Client: The target is a KTSC domain-containing protein: MQTLEINSRNISHVLYQHLLLTVVLRTGERFIYKLIEASTFKDFIDSADRDKFYRSHIEANKKFKRIQLFV

The starting nanobody, numbered sequentially, is: QVQLVESGGGMVQPGGSLRLSCAASGFLLNNALESWVRRAPGKGPEWVSDILVESGESWYADSVKGRFTISRDNAKNTLYLQMNSLKPEDTALYYCARVDFPPYGFDEHWGQGTQVTVSS

Consultant: All the structures and binding changes here are computed from modelled interfaces rather than measured.

Client: The first round is G105D, in the binder's CDR3, where Gly105 only grazes target Leu20. Should I expect it to boost binding?

Consultant: Yes, a boost is predicted. Asp105 forms a salt bridge with target Lys34, and that charge pairing probably explains the gain. Nearby, binder Tyr104 picks up target Leu19, while binder Pro103 loses a backbone hydrogen bond to target His18. This becomes the template, the best design so far.

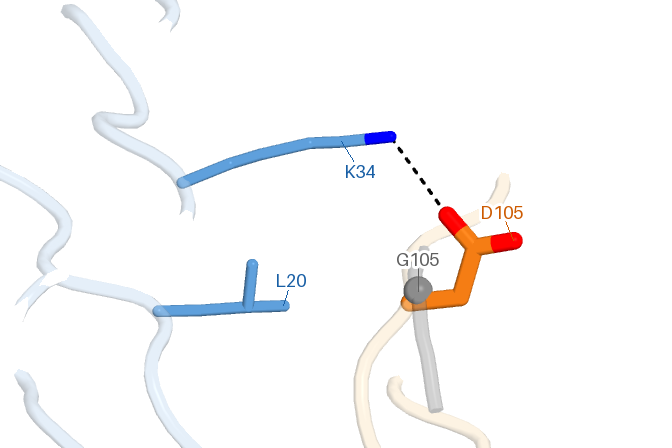
G105D beside target Leu20 and Lys34, with the old side chain gray, the new one orange and target residues blue. Dashes in these pictures mark polar contacts in a single prediction; the text goes by what most predictions agree on, which may be fewer bonds.

Client: In CDR2, Asp50 hydrogen-bonds to target His13 and forms a salt bridge with target Arg30. Does D50Y strengthen or weaken the complex?

Consultant: It weakens the predicted complex greatly, so Asp50 stays. No reliable pose emerges, but a bulky, neutral ring is presumably a poor substitute for a small acid paired with arginine.

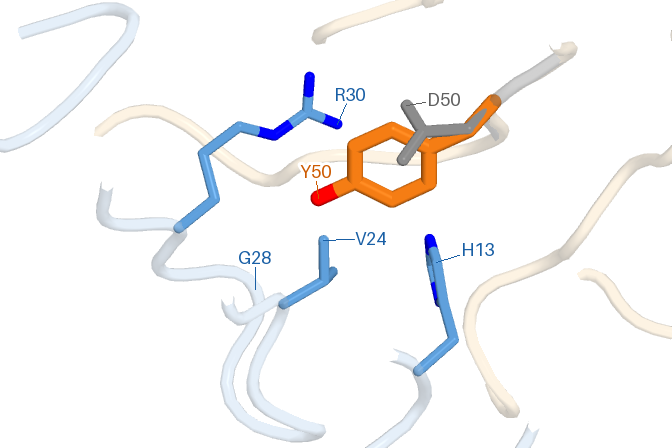
D50Y laid onto the earlier design's pose, with target His13, Val24, Gly28 and Arg30.

Client: Asn31 in CDR1 hydrogen-bonds to target Gln17. Does N31L make the association less stable?

Consultant: No, predicted stability is about the same. Leu31 rests against target Met1 and Gln17, so nonpolar contact may offset the missing hydrogen bond. The template is unchanged.

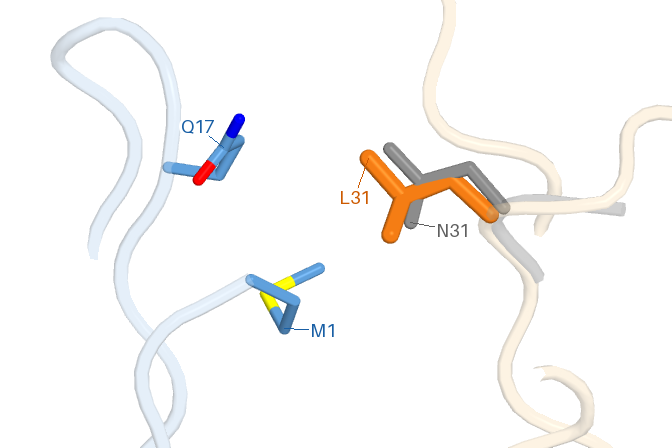
N31L with target Met1 and Gln17.

Client: Tyr104 in CDR3 lies against target His18 and Leu19. Say what Y104H does to the interaction.

Consultant: It loosens the modelled interaction. His104 has no lasting target contact, and the bridge from binder Asp105 to target Lys34 disappears, as does binder Phe106's contact with target Leu69. The smaller, more polar ring may support this stretch of loop less well.

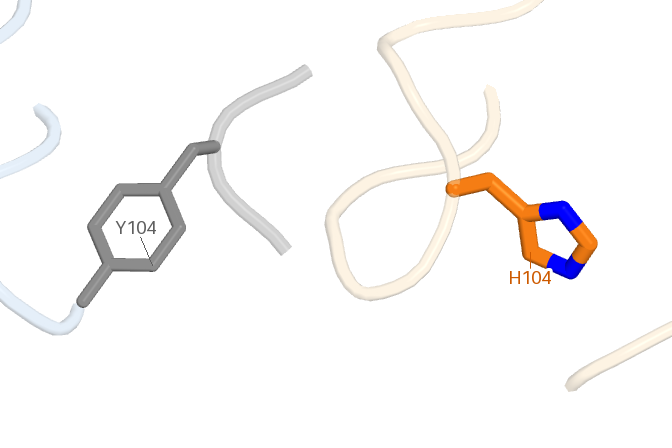
Y104H, with the old binder laid onto the new pose.

Client: Leu52 in CDR2 touches target Leu15. Should I expect L52W to boost binding?

Consultant: Yes, the predictions make a boost likely. Trp52 spans target Met1, Thr3 and Leu15. Its broad ring seems to cover enough surface to outweigh the contacts lost between binder Trp59 and target Leu15, and between binder Val99 and target Phe70. The swap joins the template.

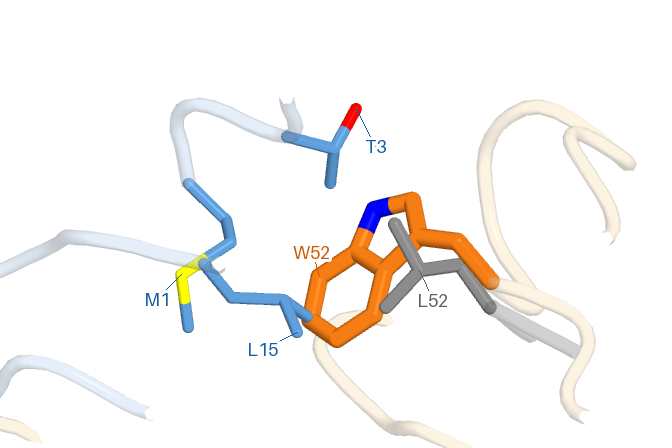
L52W with target Met1, Thr3 and Leu15.

Client: D105G puts glycine back where binder Asp105 pairs with target Lys34. Does that strengthen or weaken the complex?

Consultant: It weakens it sharply in the model. Gly105 merely brushes target Leu20, and binder Tyr104 loses target Leu19. This supports the idea that the salt bridge also helps position the neighbouring loop residues. Asp105 stays.

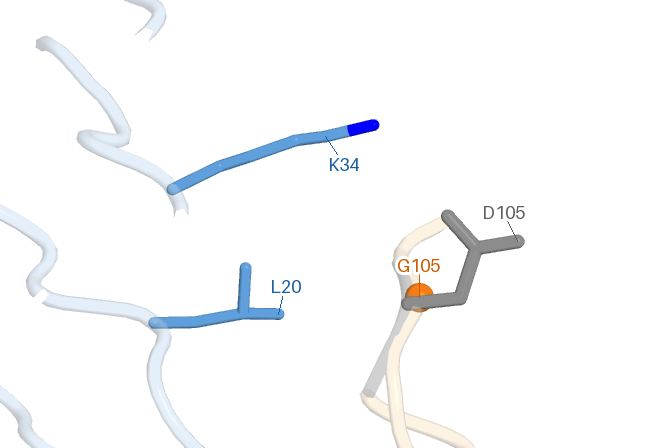
D105G with target Leu20 and Lys34.

Client: Binder Trp52 covers target Met1, Thr3 and Leu15. Does W52D make the association less stable?

Consultant: Yes, it is predicted to become less stable. Asp52 hydrogen-bonds to target Thr3, but binder Glu57 loses its own bond to that residue. With tryptophan ahead of both leucine and aspartate, broad nonpolar coverage appears to be what counts here.

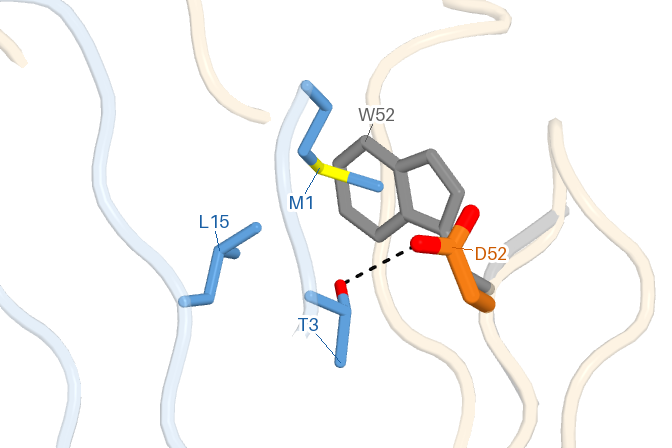
W52D with target Met1, Thr3 and Leu15.

Client: Trp59 in CDR2 lies across target Thr3, Glu5 and His13. What does W59N do to the interaction?

Consultant: It is expected to loosen it severely. Asn59 only skims target His13 and Arg30, and binder Leu33, Ser35 and Trp47 lose their respective contacts with target Leu15, Arg30 and Ser12. Despite new contacts around target Leu69 and Phe70, a small amide probably cannot replace a flat ring lying over the strands.

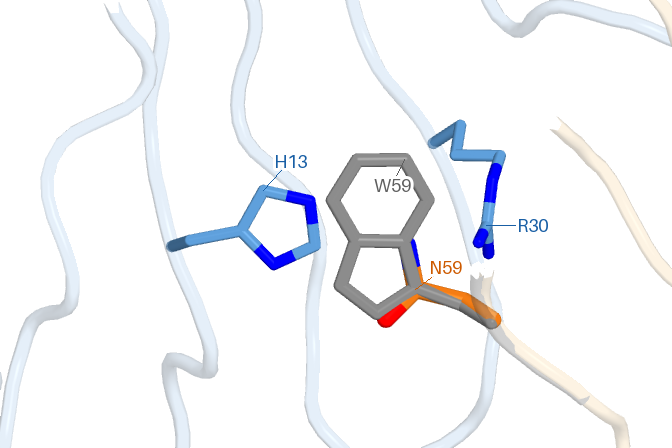
W59N with target His13 and Arg30, the old binder laid onto the new pose.

Client: Glu108 in CDR3 touches target Leu69 and hydrogen-bonds to the backbone of target Phe70. Should I expect a boost from E108Y?

Consultant: No, expect a decline in computed binding. Tyr108 sits against both residues but lacks the hydrogen bond, which seems to be worth more than the ring's packing.

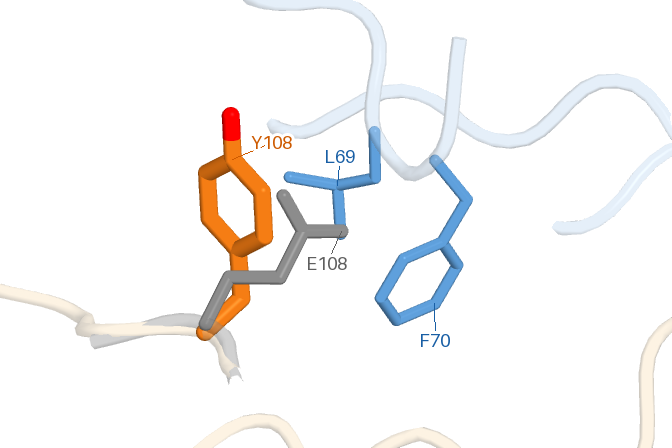
E108Y with target Leu69 and Phe70.

Client: This round returns to binder Tyr104, against target His18 and Leu19. Does Y104M strengthen or weaken the complex?

Consultant: It weakens the predicted complex greatly. Met104 touches the same residues, so the contacts don't explain the drop. Taken with the histidine result, it suggests a preference for a large aromatic ring.

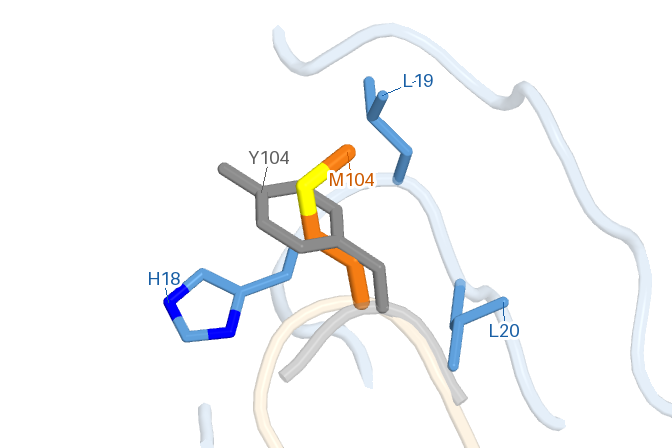
Y104M with target His18, Leu19 and Leu20.

Client: Phe101 in CDR3 meets target Met1 and Ile32. Does F101L make the association less stable?

Consultant: Yes, far less stable by prediction. The pose is too uncertain to read contacts from. Leucine is also hydrophobic, so the ring's reach and shape may be what is missing.

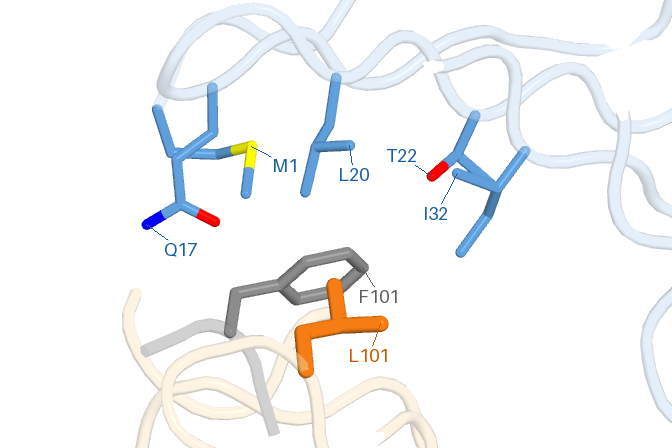
F101L with target Met1, Gln17, Leu20, Thr22 and Ile32.

Client: Phe106 in CDR3 nestles against target Ile32, Ile67 and Leu69. Say what F106V does to the interaction.

Consultant: It loosens it in the model. Val106 keeps only target Ile32, and binder Asn31 loses its hydrogen bond to target Gln17. Valine is probably too short to span this hydrophobic patch.

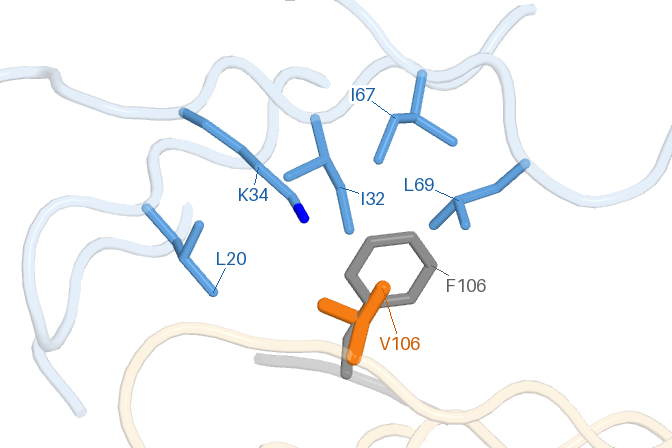
F106V with target Leu20, Ile32, Lys34, Ile67 and Leu69.

Client: Pro102 in CDR3 makes no consistent contact with the target. Should I expect P102Y to boost binding?

Consultant: Yes, a boost is predicted, and the swap enters the template. Tyr102 only grazes target His18 and Leu20, while binder Val99 gains contact with target Leu69. The benefit may be indirect, since proline restricts the backbone and replacing it could let the loop settle.

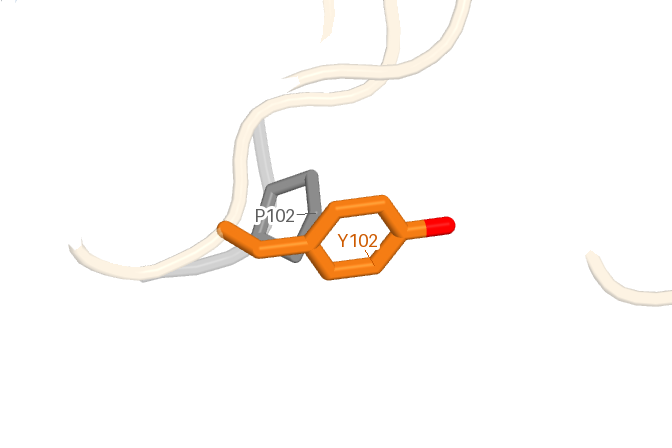
P102Y in the binder's CDR3.

Client: Does Y102S, replacing that binder tyrosine at the edge of target His18 and Leu20, strengthen or weaken the complex?

Consultant: Neither, according to the predictions. Ser102 lightly brushes target Gln17 and Leu20. That such different side chains fare alike suggests the earlier gain comes from removing proline. The template keeps Tyr102.

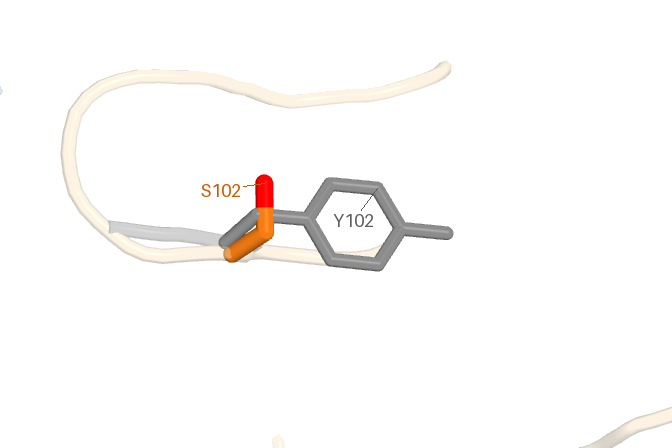
Y102S in the binder's CDR3.

Client: Leu33 in CDR1 rests on target Leu15. Does L33I make the association less stable?

Consultant: Yes, computed stability falls steeply. Ile33 still touches target Leu15, while binder Phe101 trades target Met1 for Gln17. Those shifts hardly account for so large a loss, though isoleucine branches closer to the backbone and may fit awkwardly.

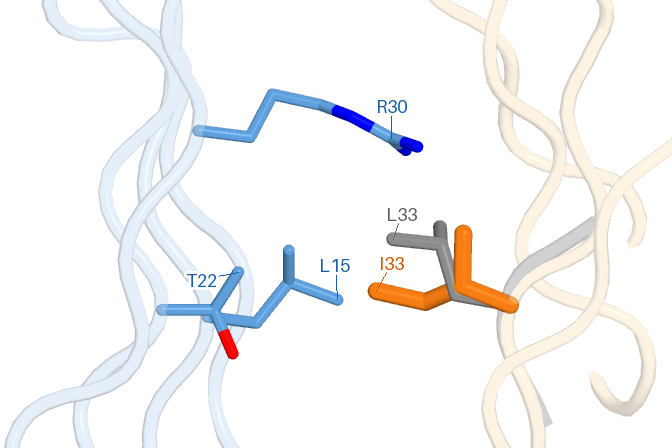
L33I with target Leu15, Thr22 and Arg30.

Client: Ala97 in CDR3 has no persistent target contact in the template. What does A97F do to the interaction?

Consultant: It loosens the predicted interaction, even though Phe97 reaches target Leu69 and Phe70. The contacts leave this unexplained, but the ring may crowd a patch that other binder residues already cover.

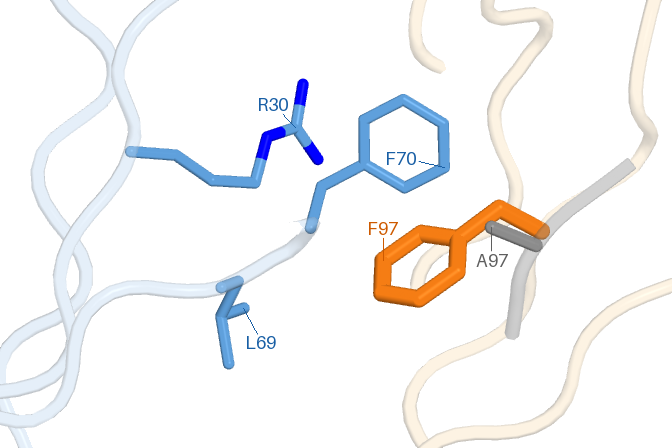
A97F with target Arg30, Leu69 and Phe70.

Client: Binder Trp59, over target Thr3, Glu5 and His13, is swapped in W59A. Should I expect that to boost binding?

Consultant: No, expect a large decline. Ala59 scarcely reaches target His13, and binder Asp50 loses its hydrogen bond to that residue. As with asparagine, binder Leu33 and Trp47 lose target Leu15 and Ser12, so the tryptophan probably helps seat its neighbours too.

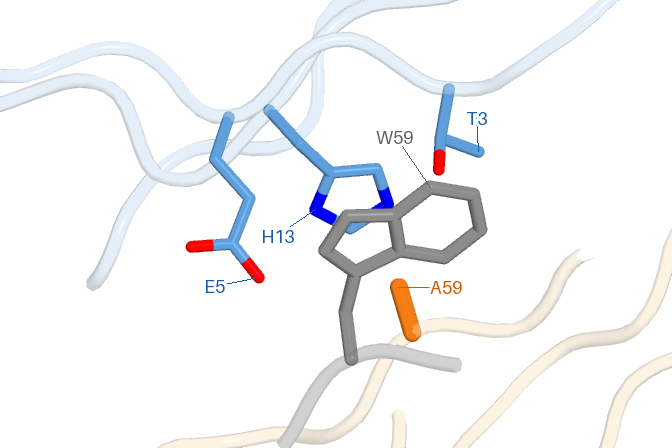
W59A with target Thr3, Glu5 and His13.

Client: Which design comes out best overall?

Consultant: The template carrying G105D, L52W and P102Y, which has a confidently modelled interface and is predicted to bind far better than the start: QVQLVESGGGMVQPGGSLRLSCAASGFLLNNALESWVRRAPGKGPEWVSDIWVESGESWYADSVKGRFTISRDNAKNTLYLQMNSLKPEDTALYYCARVDFYPYDFDEHWGQGTQVTVSS

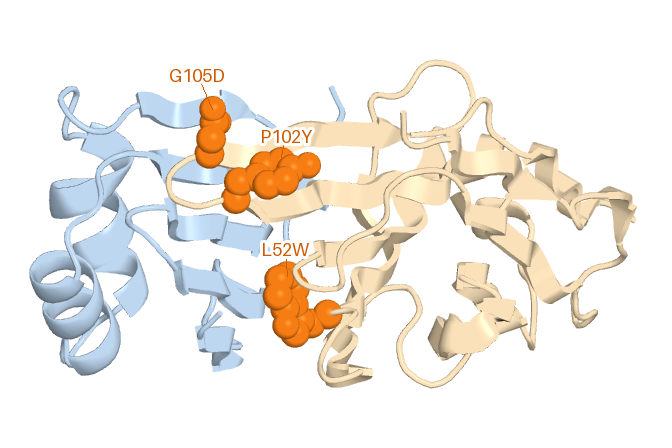
The final complex, with the target pale blue, the binder pale orange and side chains that differ from the start as orange spheres.

Client: So what does this target want from a binder?

Consultant: The predictions favor large aromatic side chains spread over its strands and adjoining loops. In CDR2, Trp52 covers target Met1 and Leu15, and Trp59 covers target Thr3, Glu5 and His13. In CDR3, Phe101 and Phe106 share the hydrophobic surface around target Ile32, while Tyr104 meets target His18 and Leu19.

They also favor acids with specific partners: binder Asp50 with target His13 and Arg30, Asp105 with target Lys34, and Glu108 with the backbone of target Phe70. Binder position 33 prefers leucine to isoleucine, and position 102 does about equally well with tyrosine or serine in place of proline. The framework makes contacts too, with Trp47 on the target's strands and Val37, Pro45 and Trp110 around target Phe70, though no swap tests them.

The predictions argue against shrinking the aromatics that carry the interface, trading paired acids for rings, or putting a bulky ring at binder position 97. An added contact need not improve a design, and even a conservative swap can cost a great deal of predicted binding.